Designing a minibinder for a TIGR02588 family protein

The target is a TIGR02588 family protein from Cyanophyceae.

Target sequence: MAALILLGLVGLIFFDWQTNQNRPPAFAVAVSEAVRVTDGRYYVPFAITNTGGRIARMVQVTAELDIAGVDEETGEQQIDFLSGHETKAGSFVFTHDPQVGDLVVRVASYRLP

Starting binder: SIEEILEALEEEADELLEEAKDEGDPEAIQAIAVAAARIAQLLADDDGYAQVVVVLKPGGRLRLRIYRVKEQD

Co-folded model of the target and the binder:
């Protein structure tokens, strides 16, 4: 029963998404728990989706890794253009294991064209 | 309040994320984030609001958070 309700809501949202290109940019950012370790470096994959209808440019993506007793590690990447409904993937690299701390990858800012 | 509704959305999404993580399905993780972002966008009814972020917590746990994004003029 709950699955049908969720599918219905997702379907309605997807339909609205496809038909309303004037919605401002909004973002869904997810990190992967599948951290890769090579030569003492931790590679964390992420994906970012523009869930709005309007293209965003100069999207500033920041990563902040906070581990107790360790100075915060940060990273920043810029996505030049992220079209409405487009998903792009990337990764951040850290010197400490993200699975023992708090890692947030998010959009700090963006511009409209 | 809208904030209470968004917190409930975060809690429900957290359960779904852990199931997707246990099944090893990264596409499901992104789909949950996208759906939550669309729901939050509809509920908030605010231009340039908001972003939904799946964060990594100690022990490899995944949690969903809703953030505000600044548009730069």

Every structure and binding outcome here is predicted by computation, not measured.

The first candidate gives the binder tyrosine in place of Leu42 and lysine in place of Pro58, and predicted affinity is about the same. Position 42 only grazes the target either way. Lys58 adds backbone hydrogen bonds to the target's Gly101 and Asp102, but the binder's Leu56 loses contact with target Gln99. The starting design remains the current lead.

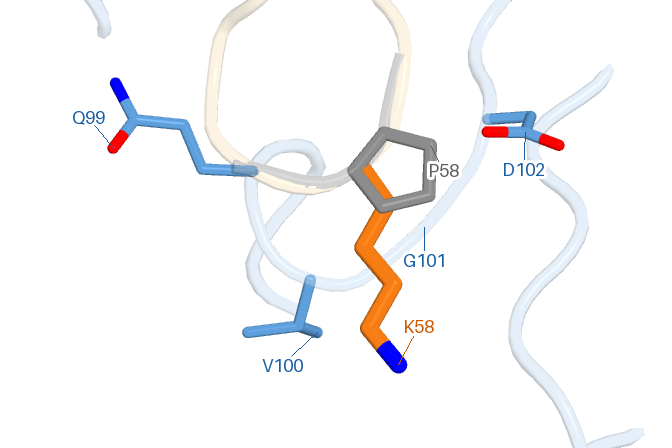
Lysine in place of Pro58 beside target Gln99 to Asp102, with the old side chain gray, the new one orange and target residues blue. Only one of the repeated predictions is pictured each time, with dashes for its possible hydrogen bonds; the text counts only contacts that most of the models share.

With phenylalanine in place of Val69 and leucine in place of Glu71, predicted binding hardly changes. The binder's tail gives up contacts with target Phe27, Val107, Ser109, Tyr110 and Leu112, so these may contribute little in this design. Neither substitution is kept.

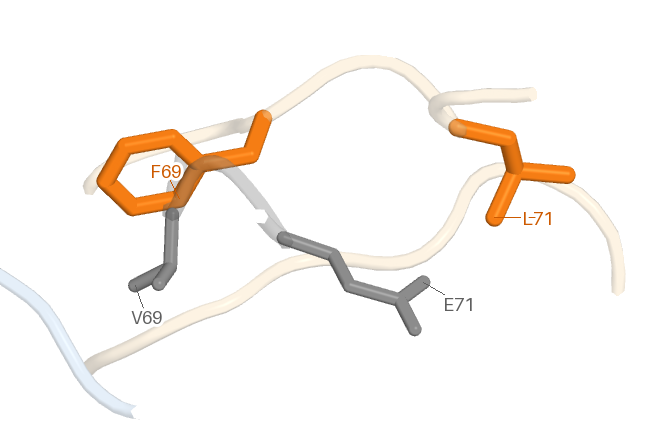
Phenylalanine in place of Val69 and leucine in place of Glu71, with the old binder overlaid on the new pose.

Alanine in place of Gln30 and methionine in place of Lys57 lower the predicted affinity. Gln30, on the binder's second helix, hydrogen-bonds to the target's Thr49 and Ala28 backbone, which alanine's side chain cannot do. Methionine still touches target Asp102 but lacks the charge for lysine's salt bridge. Either loss could matter.

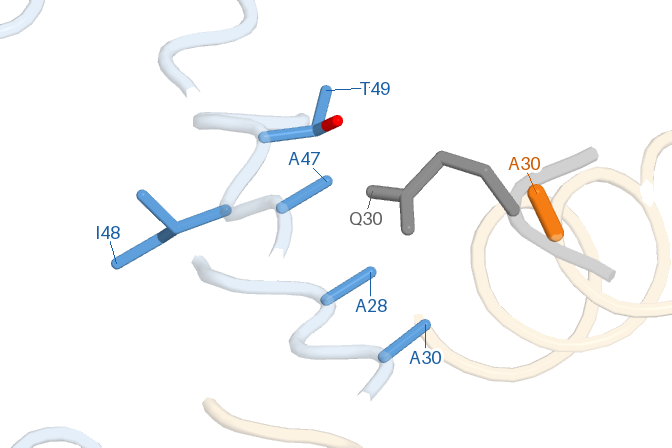
Alanine in place of Gln30, near target Ala28, Ala47 and Thr49.

Pairing lysine in place of Pro58 with glutamate in place of Lys70 has a neutral predicted effect. Lys58 makes the same backbone bonds as before, while position 70 loses its backbone bond to target Tyr110. The current lead stands.

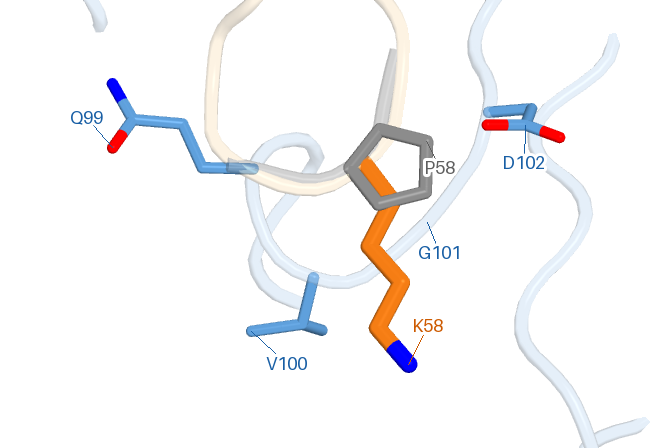
Lysine in place of Pro58, alongside target Val100, Gly101 and Asp102.

A candidate with leucine in place of Ala50 and proline in place of Glu71 is predicted to bind more tightly. Leu50 gains a backbone hydrogen bond with target Phe27, extending the pairing of the binder's first strand with the target. Pro71 keeps the contacts with target Tyr110 and Leu112 and may stiffen the tail. Either could be responsible, and both pass into the current lead.

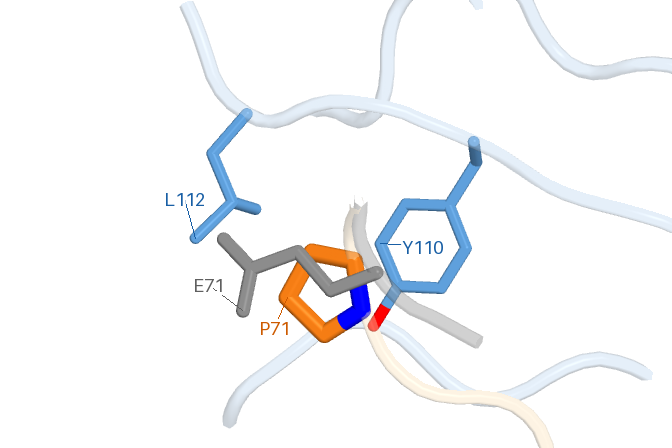
Proline in place of Glu71, beside target Tyr110 and Leu112.

Next come tyrosine in place of Leu42 and arginine in place of Tyr67, and the predicted effect is positive. The contacts do not explain it: position 42 stops touching target Ile13, and Arg67 puts a like charge near target Arg106, where tyrosine rested. This candidate becomes the current lead.

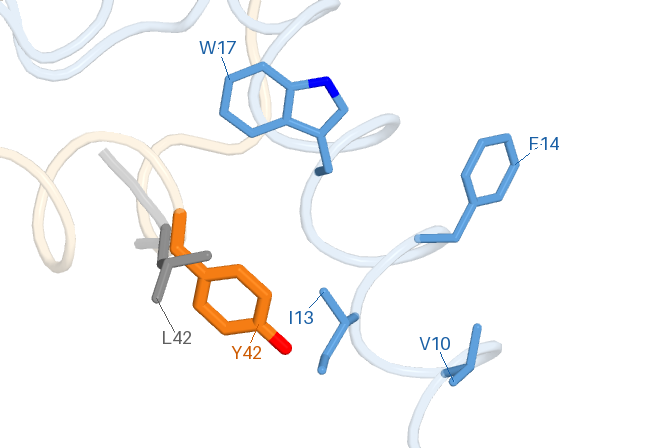
Tyrosine in place of Leu42, with target Val10, Ile13, Phe14 and Trp17.

With arginine in place of Lys21 and proline in place of Lys57, the design is expected to be a much weaker binder. Arg21 gains a salt bridge to target Glu33, but the bridge to target Asp102 disappears, as does the backbone bond from binder Gly59 to target Gln99. Proline's rigid ring plausibly distorts the end of the strand.

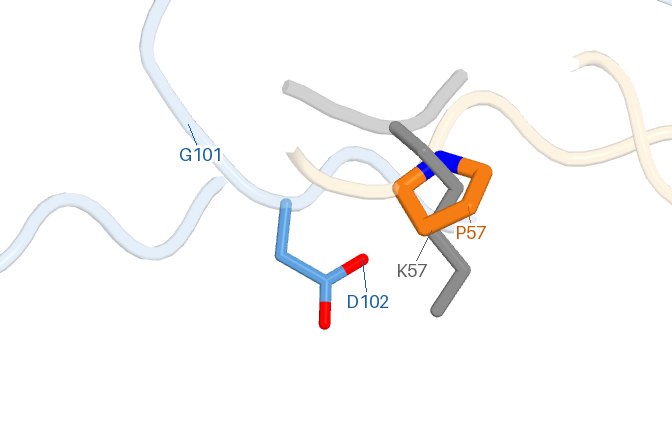
Proline in place of Lys57, near target Gly101 and Asp102.

Methionine in place of Ala37 and isoleucine in place of Val52 have a negative predicted effect. The longer methionine reaches target Ala26 and Phe27, and Ile52 preserves the strand pairing. However, binder Gln41 loses its hydrogen bond to the backbone of target Pro24, perhaps because the added bulk shifts the helix.

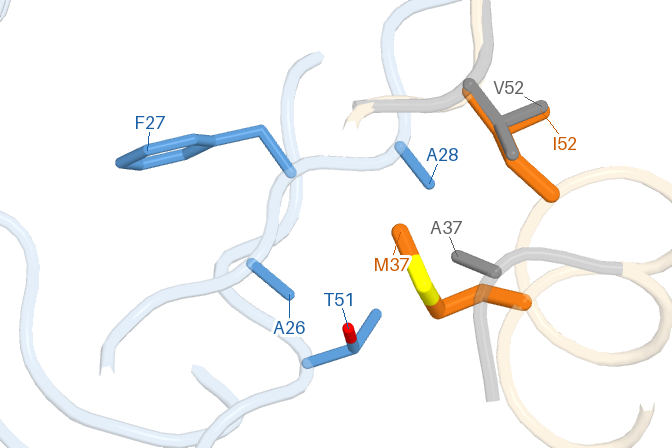
Methionine in place of Ala37 and isoleucine in place of Val52, by target Ala26, Phe27, Ala28 and Thr51.

When isoleucine in place of Val52 accompanies glutamate in place of Gln72, predicted affinity is lower. Glu72 turns a hydrogen bond with target Arg111 into a salt bridge, and Ile52 touches target Ala28. Yet binder Gln41 again loses its bond, which casts suspicion on the shared isoleucine.

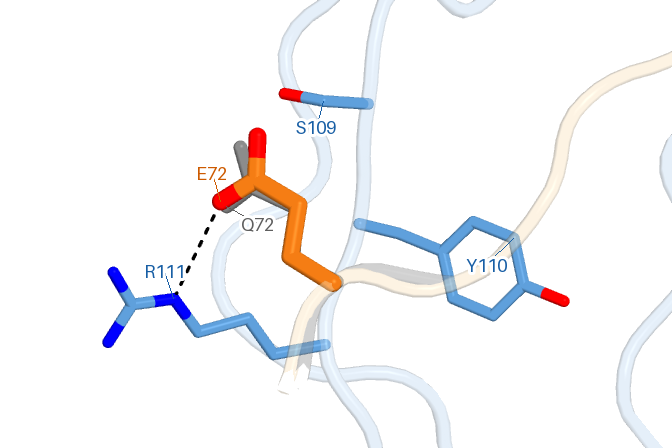
Glutamate in place of Gln72, beside target Ser109, Tyr110 and Arg111.

A candidate carrying glutamate in place of Pro71 and histidine in place of Gln72 is predicted to bind more weakly. Position 71 loses contact with target Tyr110, and histidine lies against target Arg111 without glutamine's hydrogen bond. The tail may be less well seated.

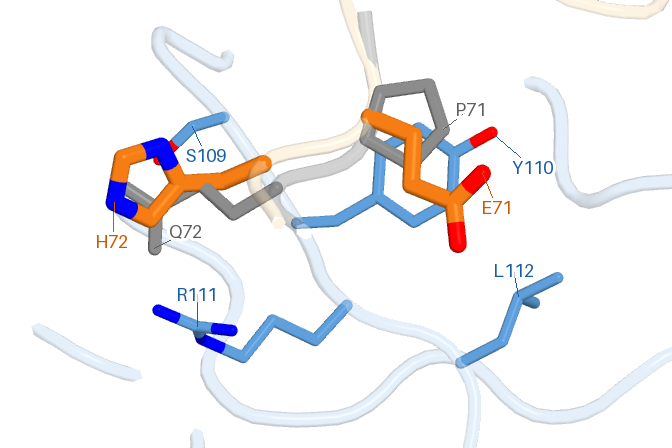
Glutamate in place of Pro71 and histidine in place of Gln72, along target Ser109 to Leu112.

Asparagine in place of Gln30, with isoleucine in place of Val52, gives lower predicted affinity. Asparagine keeps the amide but is one carbon shorter, apparently too short to bond with target Ala28 and Thr49. Binder Val34 also loses contact with target Thr51, and Ile52 may share the blame.

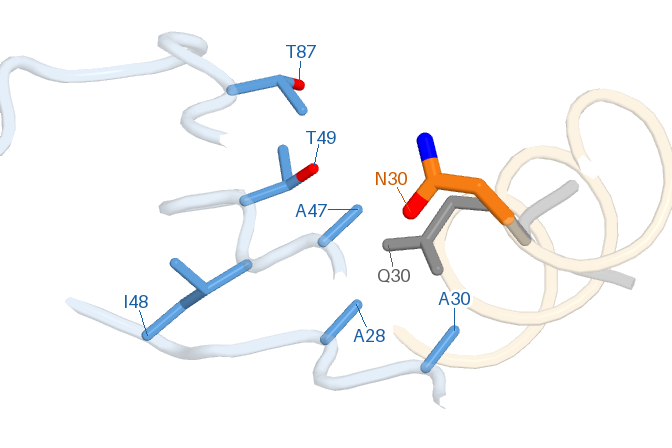
Asparagine in place of Gln30, near target Ala28, Ala47, Thr49 and Thr87.

For methionine in place of Ala33 and glutamate in place of Arg38, the predicted effect is strongly negative. Methionine presses against target Ala28 to Ala30, while binder Gln30 loses its hold on target Ala28 and Ala47, and binder Val54 leaves target Ala30. This suggests crowding, though the charge reversal at 38, on the fringe of the interface, could contribute.

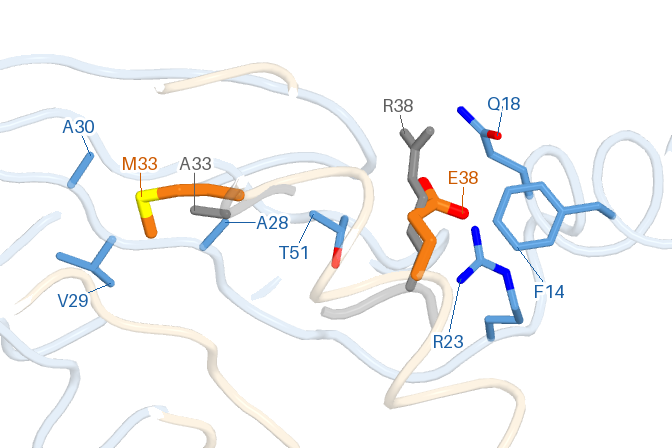
Methionine in place of Ala33 and glutamate in place of Arg38, with target Arg23, Ala28 to Ala30 and Thr51.

Glutamine in place of Leu56 and lysine in place of Pro58 are expected to make a stronger binder. Gln56 keeps the backbone bond to target Leu103 but sheds leucine's packing, and Lys58 adds backbone bonds to target Gly101 and Asp102. Binder Arg67 no longer sits close to target Arg106, and binder Lys57 loses its salt bridge. Earlier pairs containing Lys58 were neutral, so the gain may depend on Gln56 or on context. Both join the current lead.

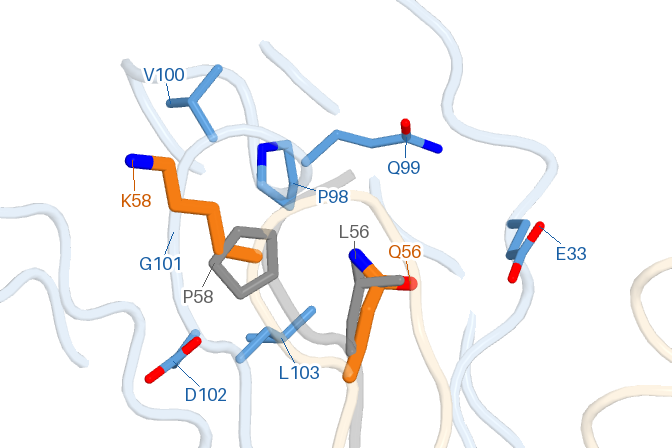
Glutamine in place of Leu56 and lysine in place of Pro58, along target Pro98 to Leu103.

Isoleucine in place of Val34 and glutamate in place of Tyr42 leave predicted affinity roughly level. Isoleucine covers target Thr49 and Thr51 as valine does. Salt bridges form from Glu42 to target Arg23 and from binder Lys57 to target Asp102, without evident benefit. Neither substitution is carried forward.

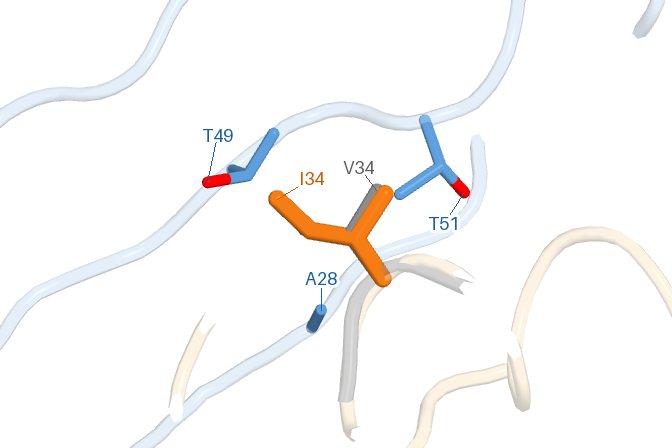
Isoleucine in place of Val34, by target Ala28, Thr49 and Thr51.

With arginine in place of Gln30 and glycine in place of Asp46, the binder is predicted to bind more weakly. Arginine fails to reproduce glutamine's bonds to target Ala28 and Thr49. Gly46 only skims the target and may loosen its own loop.

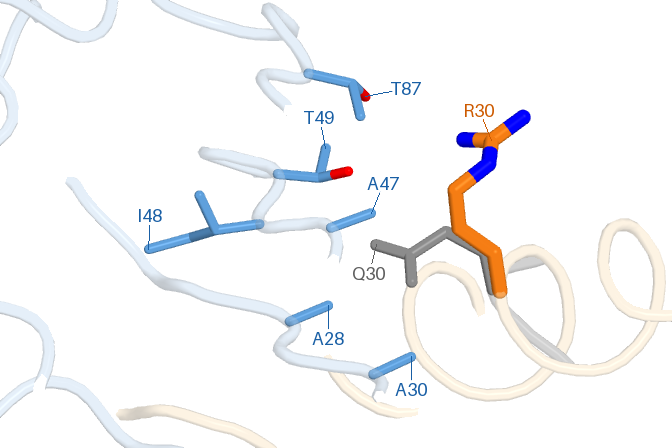
Arginine in place of Gln30, near target Ala28, Ala47, Thr49 and Thr87.

The predicted effect of leucine in place of Lys57 and histidine in place of Gln72 is negative. Position 57 makes little contact either way. Histidine loses glutamine's contact with target Ser109, and binder Leu50 slips off target Ala26, small changes that offer only a tentative explanation.

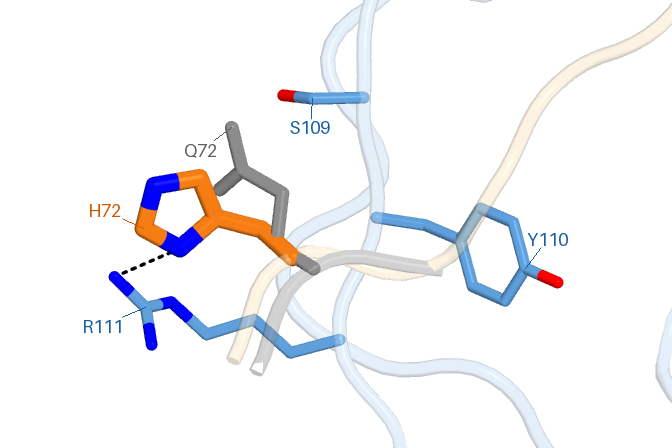
Histidine in place of Gln72, beside target Ser109, Tyr110 and Arg111.

Histidine in place of Val34 and phenylalanine in place of Pro71 give a far lower predicted affinity. Both retain their positions' contacts, and the tail even adds some. But binder Gln30 loses its bond to target Ala28, and binder Tyr49 and Leu50 lift off target Pro24 and Ala26. The larger histidine may be displacing the helix.

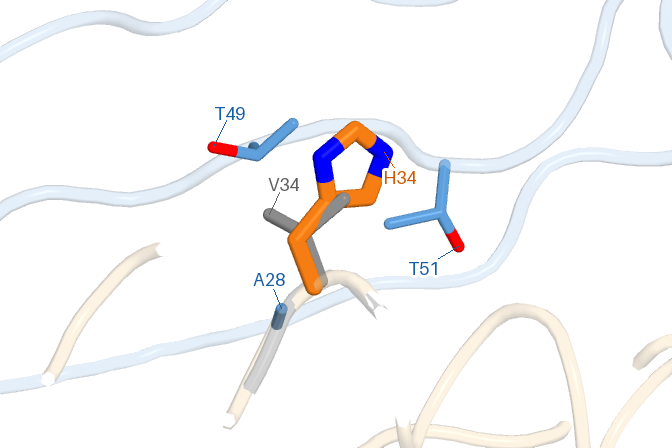
Histidine in place of Val34, by target Ala28, Thr49 and Thr51.

The best design overall carries Tyr42, Leu50, Gln56, Lys58, Arg67 and Pro71, and is predicted to bind far more tightly than the starting binder.

Final sequence: SIEEILEALEEEADELLEEAKDEGDPEAIQAIAVAAARIAQYLADDDGYLQVVVVQKKGGRLRLRIRRVKPQD

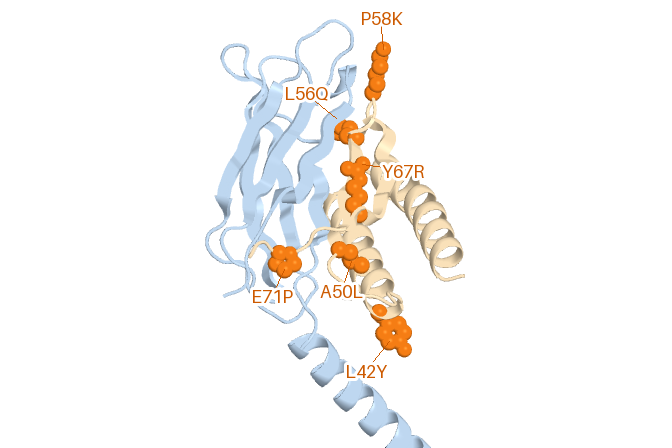
The final complex, with the target pale blue, the binder pale orange and side chains that differ from the start as orange spheres.

Against this target, the predictions favor extensive backbone pairing. Binder Leu50, Val52 and Val54 bond to target Phe27 and Val29, while binder Gln56, Lys58 and Gly59 bond along target Gln99 to Leu103. Valine appears preferable to isoleucine at 52, and position 56 need not be hydrophobic. Every candidate replacing Lys57 fares worse, although its salt bridge seems dispensable.

On the binder's second helix, the predictions favor glutamines at 30 and 41 for hydrogen bonding, with small side chains between them: Ala33, Val34 and Ala37. In the tail, they favor Pro71 and Gln72 against target Ser109 to Leu112. Because substitutions come in pairs, these preferences are inferences. They argue against bulk on the helix face, proline at 57, and trading the helix's hydrogen bonds for extra packing or salt bridges.